The target is an addiction module RelE/StbE family toxin from Paraburkholderia.

Target sequence: MKVEWSPLALADREAIFDFSETRSPRVAIVRDEYISATVRRLRLFPEIGRHGRVAGTRELVVRGAPFIVAYRLEDQTITVLRVLHCSRRWPGAID

Starting antibody Fv, numbered sequentially along each chain: VH: QITLKESGPTLVKPTQTLTLTCTFSGFSLSTDGVSISWIRQPPGKALEWLALIYASGMKANNPSLKSRLTVTKDTSKNQVVLTMTNMDPVDTATYYCARMYFIPAFDYWGQGTLVTVSS VL: DIQMTQSPSSLSTSVGDRVTITCRASQGIVLSVAWYQQKPGKAPKLLIYEADRLQSGVASRFSGSGSGTDFTFTISSLQPEDVATYFCQQGLESPLTFGQGTKLEIK

In silico complex, binder last:
């Protein structure tokens, strides 16, 4: 499976890193590693995420950090759409 | 109650093709997040993951087995079939089918079937 | 491939003792570890998933901990029915790989 990151997902990941880094550089690195590992797992297990709140998407909880990876699965490609905090309201659009 | 059971030949000659069937009950392969794997254990040795299949037909094989493996499903019969070509005595093992449900860990296993590859 | 190395390979201890088994991954796997119990002539049974989460129906004396490359499986007070071989498994990437096992016996 091929994994692609949407511009919004990359921005989410950067914002999470920047916010975490202001409190602890170590926490920022660890959380980013957890997000990265969660997405890597999708290469073998693309259907591990539950069906998302938005039709045609799936959601996978990041183990060890309070984030959800929203993604779309199409044939040979996984597109990571967003990386969101578990307590945030789901956005109206995912692209 | 969730159960899985392996069936097929217990003795296979070198170079022959092995076909094993996993028959399961208490869940459907069409259930979201479910996949079936084949895993083998040579006598006295570690477990080796062979292949998996999802309801979607998406599958993966252990790269070390060089496309010797084919996994197929029949969702209406609650069956998954492993085909392994060009059997060799080193392939002698207990073969299991096992279920994953969302998490990459095997929550239910069949009892296993010993397959001996010998002349 | 990610290699999973267990220690010790065998262990003999007394009923009521605390048992510790370790598993080391050849590269970082974050929390993607499961632990299994296998009794002679039977299939493995899942005890712990995602490094530290107890499977439903599993006794609370079993626990797991660790992250990254170093993981620990613990039985807080050994019971006679715990005689078995224990395996770790990484669930991060293909191929899924298992430790070689730790054979646990009672003195």
């Amino acid at each position: 499976m091929k994994v692609e990151w949407s511009p919004l997902a990359l921005a989410d990941r950067e914002a999470i890193f920047d916010f975490s880094e202001t409190r602890s550089p170590r926490v920022a690195i660890v959380r980013d590693e957890y997000i990265s590992a969660t997405v890597r797992r999708l290469r073998l297990f693309p259907e591990i995420g539950r069906h998302g709140r938005v039709a045609g998407t799936r959601e996978l909880v990041v183990r060890g950090a309070p984030f959800i990876v929203a993604y779309r699965l199409e044939d040979q490609t996984i597109t990571v759409l967003r990386v969101l905090h578990c307590s945030r309201r789901w956005p109206g659009a995912i692209d | 109650q969730i159960t899985l059971k392996e069936s097929g030949p217990t003795l296979v000659k070198p170079t022959q093709t092995l076909t094993l069937t996993c028959t399961f009950s208490g869940f459907s392969l069409s259930t979201d997040g479910v996949s079936i794997s084949w895993i083998r254990q040579p006598p006295g040795k570690a477990l080796e993951w062979l292949a998996l299949i999802y309801a979607s037909g998406m599958k993966a094989n252990n790269p070390s087995l060089k496309s010797r493996l084919t996994v197929t499903k029949d969702t209406s019969k609650n069956q998954v079939v492993l085909t392994m070509t060009n059997m060799d005595p080193v392939d002698t093992a207990t073969y299991y089918c096992a279920r994953m449900y969302f998490i990459p860990a095997f929550d239910y296993w069949g009892q296993g079937t010993l397959v001996t590859v010998s002349s | 491939d990610i290699q999973m190395t267990q220690s010790p390979s065998s262990l003999s201890t007394s009923v009521g003792d605390r048992v510790t088994i370790t598993c080391r991954a050849s590269q970082g796997i974050v929390l993607s570890v499961a632990w299994y119990q296998q009794k002679p002539g039977k299939a493995p049974k899942l005890l712990i998933y995602e490094a530290d989460r107890l499977q439903s129906g599993v006794a609370s004396r079993f626990s797991g901990s660790g992250s990254g490359t170093d993981f620990t499986f613990t039985i807080s007070s050994l019971q006679p029915e715990d005689v078995a071989t224990y395996f770790c498994q990484q669930g991060l990437e293909s191929p899924l790989t298992f430790g070689q096992g730790t054979k646990l016996e009672i003195k």

Every structure and binding outcome here is a computer prediction, not a measurement.

Q: Which direction does predicted binding move with light-chain leucine 31 to aspartate?

A: Downward, so the starting design remains the incumbent, our best so far. The leucine rests against target Arg63, while the variant cannot be placed reliably on the target. Nonpolar contact with the arginine may matter more here than an opposite charge.

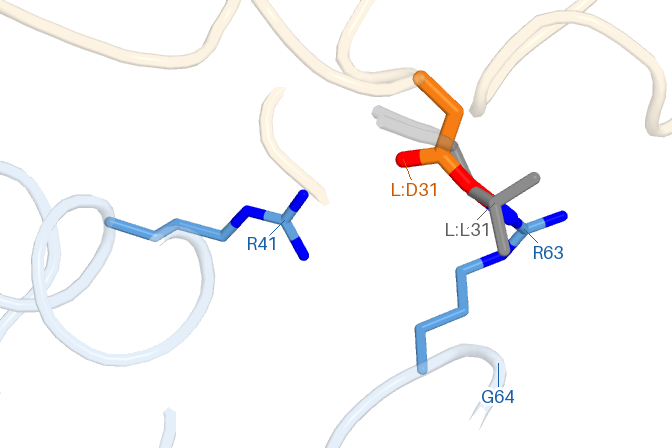
Light-chain leucine 31 (grey) to aspartate (orange), with target Arg41, Arg63 and Gly64 in blue. In every panel, a dashed line is a polar contact in that particular model; the text goes by what most predictions agree on, which may be fewer bonds.

Q: Does light-chain arginine 53 to tyrosine favour or disfavour predicted binding?

A: It disfavours it. The arginine touches target Arg63 despite their like charges. Tyrosine removes that repulsion, but its rigid ring may fit poorly; the modelled complex is too uncertain to tell.

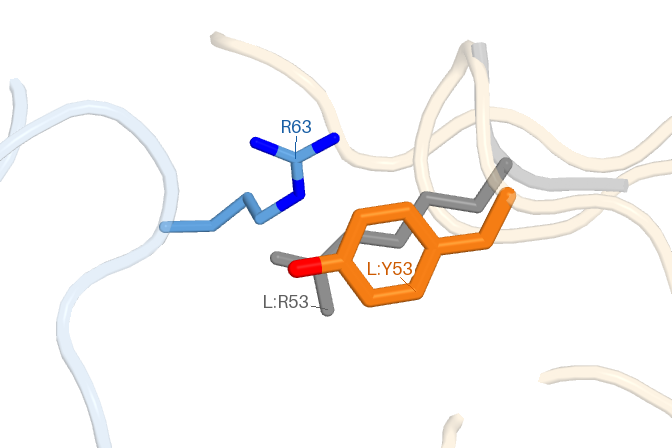
Light-chain arginine 53 to tyrosine, with target Arg63.

Q: Before light-chain aspartate 52 to valine goes on the order sheet, is it expected to hurt binding?

A: Yes, predicted binding suffers. The aspartate forms a salt bridge with target Arg63. No dependable structure emerges for the variant, but uncharged valine cannot make that pair, which probably explains the drop.

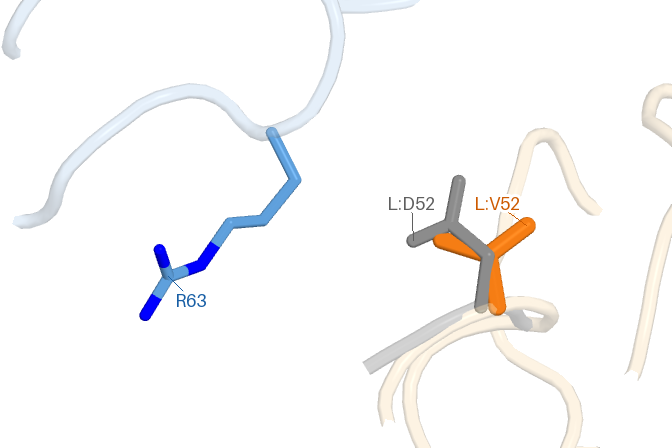
Light-chain aspartate 52 to valine, with target Arg63.

Q: Which way does computed binding go with heavy-chain tyrosine 54 to proline?

A: Downward. The tyrosine lies against target Pro46 and Glu47. Proline lacks that broad aromatic surface and may also bend the loop, though the variant's placement is unresolved.

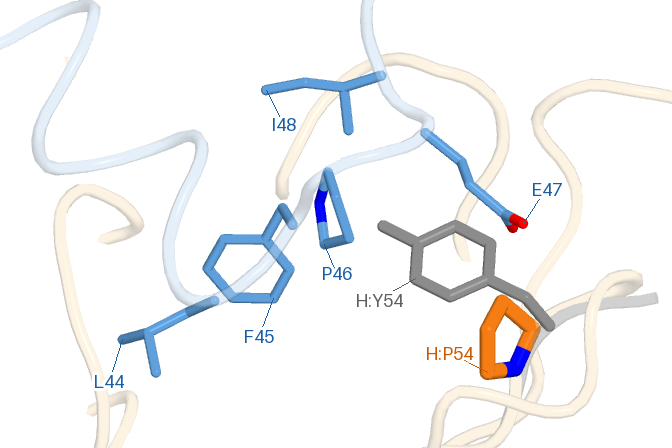
Heavy-chain tyrosine 54 to proline, with target Phe45, Pro46 and Glu47.

Q: Is heavy-chain leucine 52 to alanine favourable or unfavourable for modelled binding?

A: Unfavourable. The leucine covers target Leu44 and Phe45, a hydrophobic patch. Without a trustworthy model of the variant, we can only infer that alanine is too short to cover it.

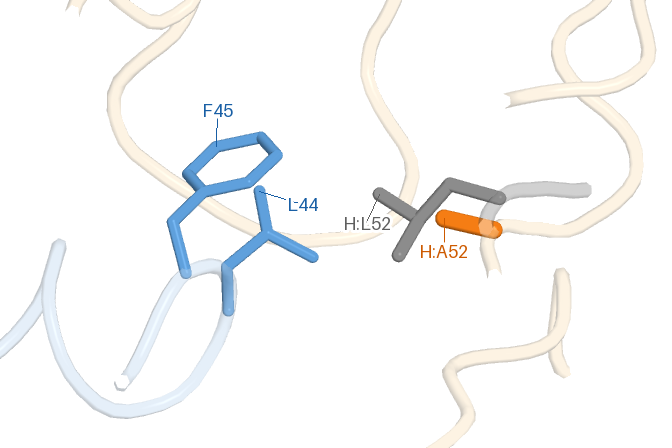
Heavy-chain leucine 52 to alanine, with target Leu44 and Phe45.

Q: Should we expect heavy-chain aspartate 32 to serine to hurt binding?

A: Yes, it suffers in the prediction. The aspartate makes a hydrogen bond to target His51 and a salt bridge with target Arg58. Serine's contacts are uncertain, but its missing charge is a likely cause.

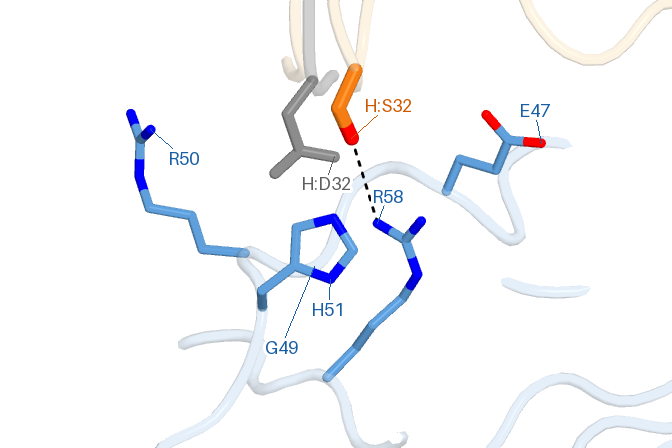
Heavy-chain aspartate 32 to serine, with target His51 and Arg58.

Q: Where does predicted binding move with heavy-chain aspartate 32 to glutamine?

A: Downward again, with no reliable complex to inspect. Glutamine can form hydrogen bonds but cannot replace the salt bridge to target Arg58. Since a shorter and a longer neutral residue both lose, charge seems to be what counts.

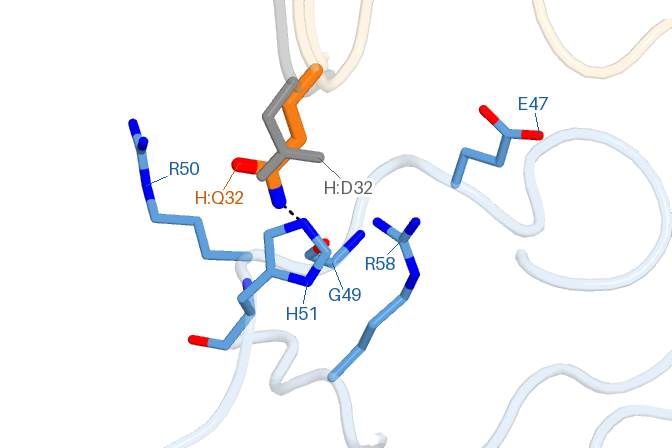
Heavy-chain aspartate 32 to glutamine, with target His51 and Arg58.

Q: Does heavy-chain proline 104 to alanine favour or disfavour computed binding?

A: It favours it, and this variant becomes the incumbent. Proline touches target Arg41, Phe45 and Ile48, whereas alanine keeps only the first two. The contacts do not explain the gain; perhaps the loop settles better without proline's constrained backbone.

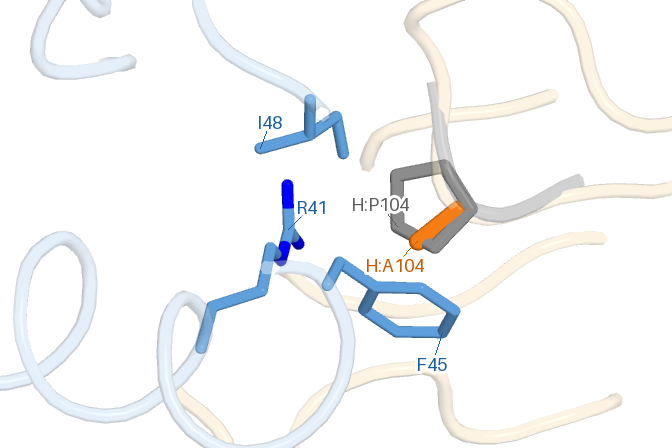
Heavy-chain proline 104 to alanine, with target Arg41, Phe45 and Ile48.

Q: Before we order light-chain aspartate 52 to glutamine, does it hurt predicted binding?

A: Yes, severely. Glutamine stays polar but gives up the charge that pairs with target Arg63, and the variant has no convincing fit. Taken with the valine step, this suggests that the position needs an acid.

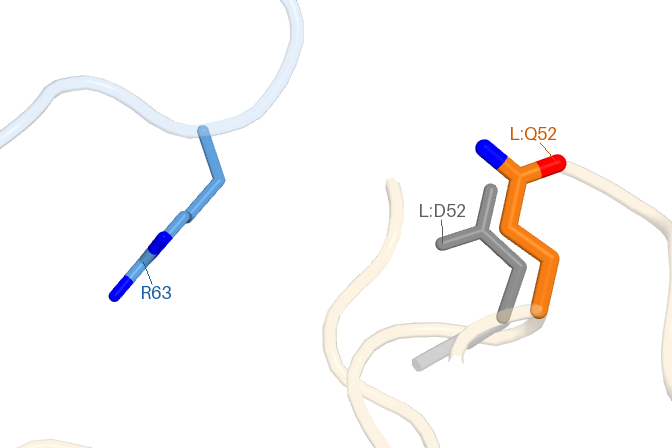
Light-chain aspartate 52 to glutamine, with target Arg63.

Q: Which direction does modelled binding move with two light-chain changes, valine 30 to alanine and arginine 53 to isoleucine?

A: Sharply upward, and both join the incumbent. Light-chain Ala30 keeps the valine's contact with target Tyr34 but not target Ala37. Light-chain Ile53 still leans on target Arg63, now without a like charge. Elsewhere, light-chain Ser67 gains a hydrogen bond to target Tyr34, and heavy-chain Met58 leaves target Met1. Removing repulsion without tyrosine's bulk plausibly helps, but this step cannot separate the two changes.

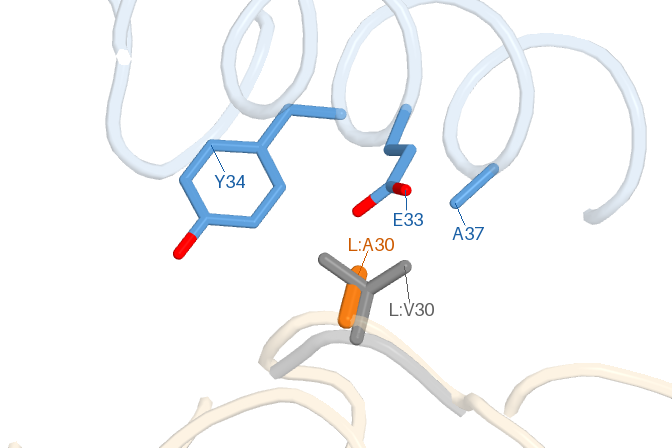
Light-chain valine 30 to alanine, with target Glu33, Tyr34 and Ala37.

Q: Does light-chain leucine 96 to proline work for or against predicted binding?

A: Against it. Leucine reaches target Leu44 and Phe45, and proline only the former. Heavy-chain Leu52 also loses target Leu44, and two hydrogen bonds disappear: light-chain Ser67 to target Tyr34, and the light-chain Gly91 backbone to target Arg41. Proline appears to disturb the fit well beyond its own position.

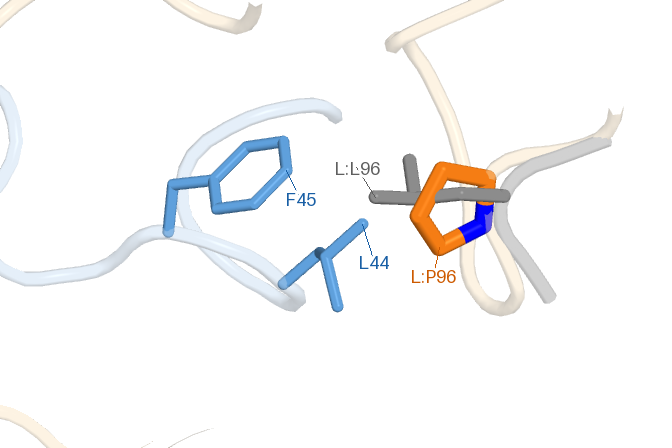
Light-chain leucine 96 to proline, with target Leu44 and Phe45.

Q: Is light-chain leucine 31 to threonine expected to hurt binding?

A: Yes, computed binding weakens. In the incumbent, the leucine sits against target Tyr34 and Arg63; threonine merely grazes the arginine. As with aspartate, a shorter, more polar side chain seems a poor match for this surface.

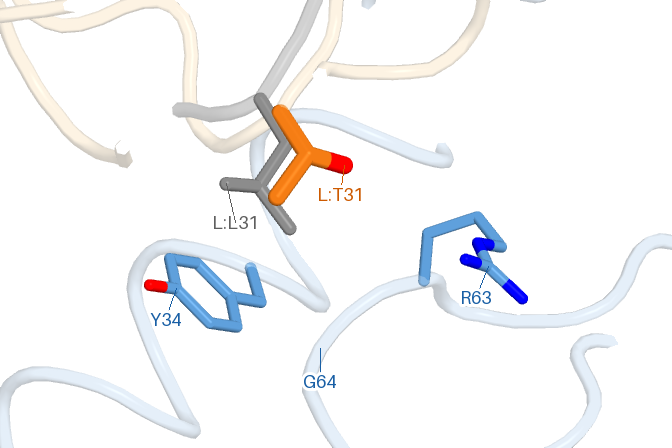
Light-chain leucine 31 to threonine, with target Tyr34, Arg63 and Gly64.

Q: Which way does predicted binding go with heavy-chain leucine 52 to glycine plus heavy-chain tyrosine 54 to valine?

A: Steeply downward. The incumbent's leucine meets target Leu44 and Phe45, and its tyrosine meets target Glu47. Shrinking both probably strips away packing surface, although the variant cannot be positioned with confidence and neither change is isolated.

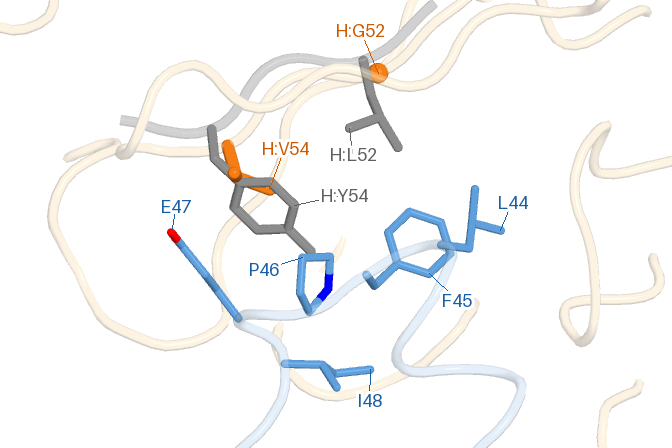
Heavy-chain leucine 52 to glycine and tyrosine 54 to valine, with target Leu44, Phe45 and Glu47.

Q: Do heavy-chain tyrosine 54 to lysine and light-chain glycine 28 to threonine together favour or disfavour modelled binding?

A: They strongly disfavour it. Lysine keeps the contact with target Glu47, adding a salt bridge there and a hydrogen bond to the target Leu44 backbone. Threonine, like glycine, only brushes target Arg40, and now target Glu33 too. Heavy-chain Met58 picks up target Leu44, but heavy-chain Trp49 loses it, heavy-chain Leu52 loses target Phe45, and heavy-chain Asp32 loses its hydrogen bond to target His51. The new polar bonds apparently do not repay those losses, whichever change causes them.

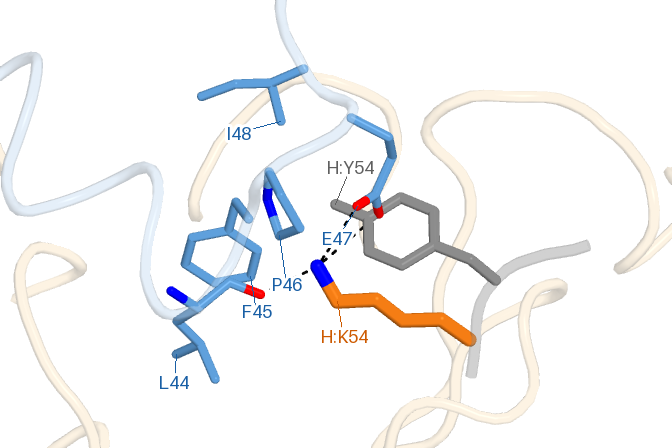
Heavy-chain tyrosine 54 to lysine, with target Leu44, Phe45 and Glu47.

Q: Before we order light-chain aspartate 52 to tyrosine with light-chain leucine 96 to glutamate, does the pair hurt predicted binding?

A: Yes, badly. One change removes the partner charge for target Arg63, and the other puts an acid where leucine meets the oily target Leu44 and Phe45. Either could be costly, and no credible structure emerges to help us choose.

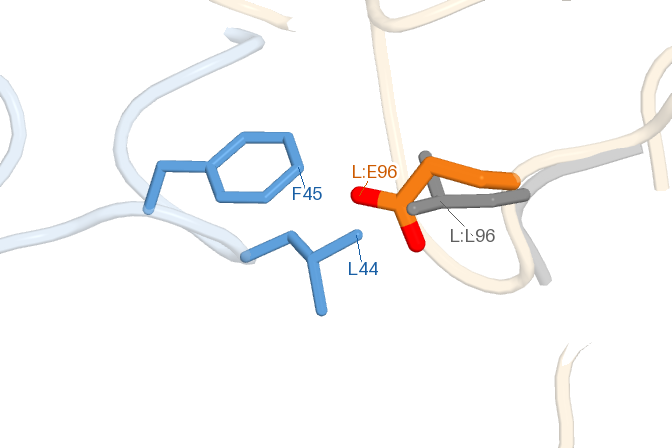
Light-chain leucine 96 to glutamate, laid onto the incumbent's pose, with target Leu44 and Phe45.

Q: Where does computed binding move with heavy-chain phenylalanine 102 to asparagine plus light-chain aspartate 52 to leucine?

A: Downward. Phenylalanine presses against target Ile48 and Arg50, whereas asparagine only skims target Ile48 and Arg63. Leucine gives up the salt bridge to target Arg63 and finds no lasting contact, and light-chain Ile53 slips off that arginine too. Both changes may contribute.

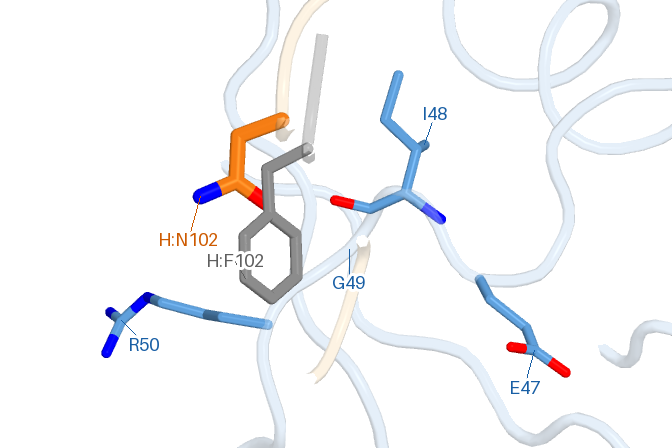
Heavy-chain phenylalanine 102 to asparagine, with target Ile48 and Arg50.

Q: Does heavy-chain methionine 58 to phenylalanine favour or disfavour predicted binding?

A: It favours it, and the change joins the incumbent. Methionine touches target Pro46 and Leu73; phenylalanine touches target Pro46 and Met1. A rigid aromatic face often sits well against proline, which may explain the gain, even though heavy-chain Asp32 now lies near the like charge of target Glu47.

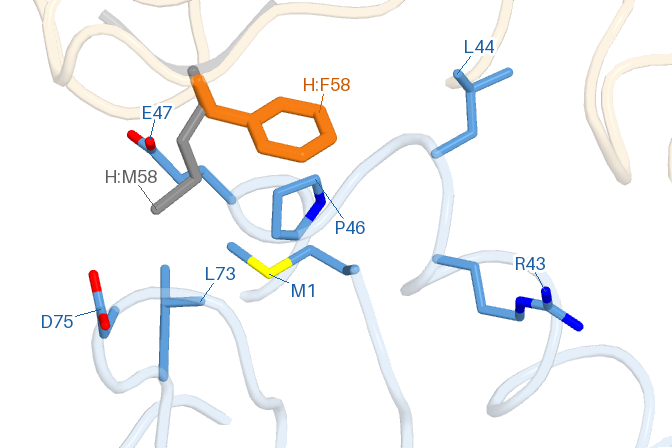
Heavy-chain methionine 58 to phenylalanine, with target Met1, Pro46 and Leu73.

Q: Are heavy-chain serine 56 to isoleucine and heavy-chain phenylalanine 58 to glycine, taken together, expected to hurt binding?

A: Yes, predicted binding suffers greatly. Serine hydrogen-bonds to target Glu47; isoleucine rests against that residue and has a backbone hydrogen bond with it. Glycine, however, keeps none of the ring's hold on target Met1 and Pro46. That lost packing is a plausible cause, but neither change is tested alone.

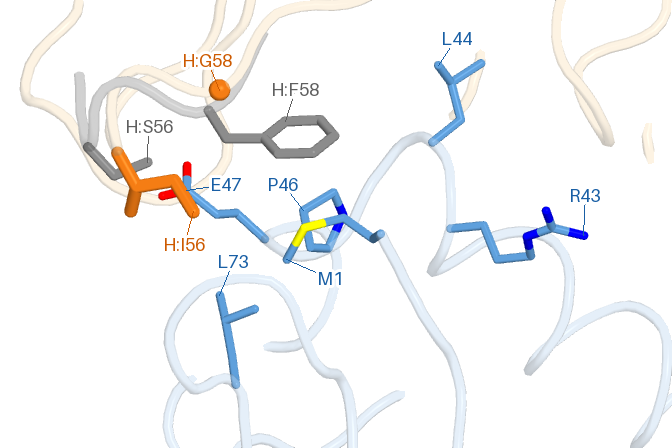
Heavy-chain serine 56 to isoleucine and phenylalanine 58 to glycine, with target Met1, Pro46 and Glu47.

The best design overall carries heavy-chain methionine 58 to phenylalanine and proline 104 to alanine, with light-chain valine 30 to alanine and arginine 53 to isoleucine. It is predicted to bind far better than the start, and its interface is modelled with confidence.

Final sequence: VH: QITLKESGPTLVKPTQTLTLTCTFSGFSLSTDGVSISWIRQPPGKALEWLALIYASGFKANNPSLKSRLTVTKDTSKNQVVLTMTNMDPVDTATYYCARMYFIAAFDYWGQGTLVTVSS VL: DIQMTQSPSSLSTSVGDRVTITCRASQGIALSVAWYQQKPGKAPKLLIYEADILQSGVASRFSGSGSGTDFTFTISSLQPEDVATYFCQQGLESPLTFGQGTKLEIK

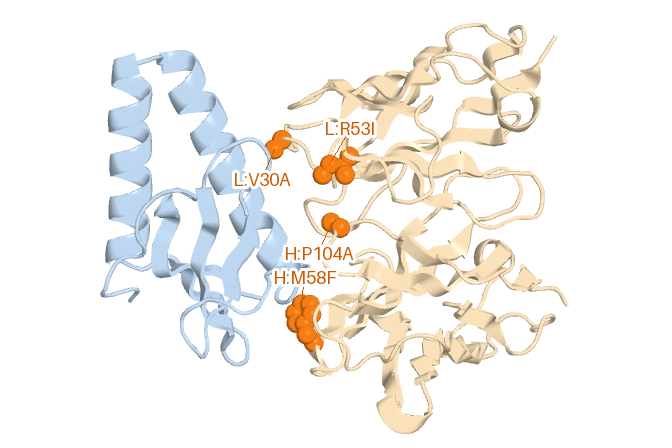
The final complex, with the target pale blue, the binder pale orange and side chains that differ from the start as orange spheres.

So what does this target want? The predictions favour hydrophobic cover over target Leu44 to Ile48: leucines at heavy-chain 52 and light-chain 96, and aromatic rings at heavy-chain 54, 58 and, on the evidence of a paired step, 102. Alanine is preferred to proline at heavy-chain 104.

Around that patch, they favour acids facing arginines, with heavy-chain Asp32 at target Arg58 and light-chain Asp52 at target Arg63. Light-chain Glu50 pairs similarly with target Arg41, though no step tests it. Target Arg63 also suits aliphatic neighbours, namely light-chain Leu31 and Ile53, the latter supported only in combination with light-chain Ala30.

The predictions argue against neutralising the tested acids, shrinking or charging the leucines and rings over the patch, putting tyrosine at light-chain 53, and introducing proline at heavy-chain 54 or light-chain 96.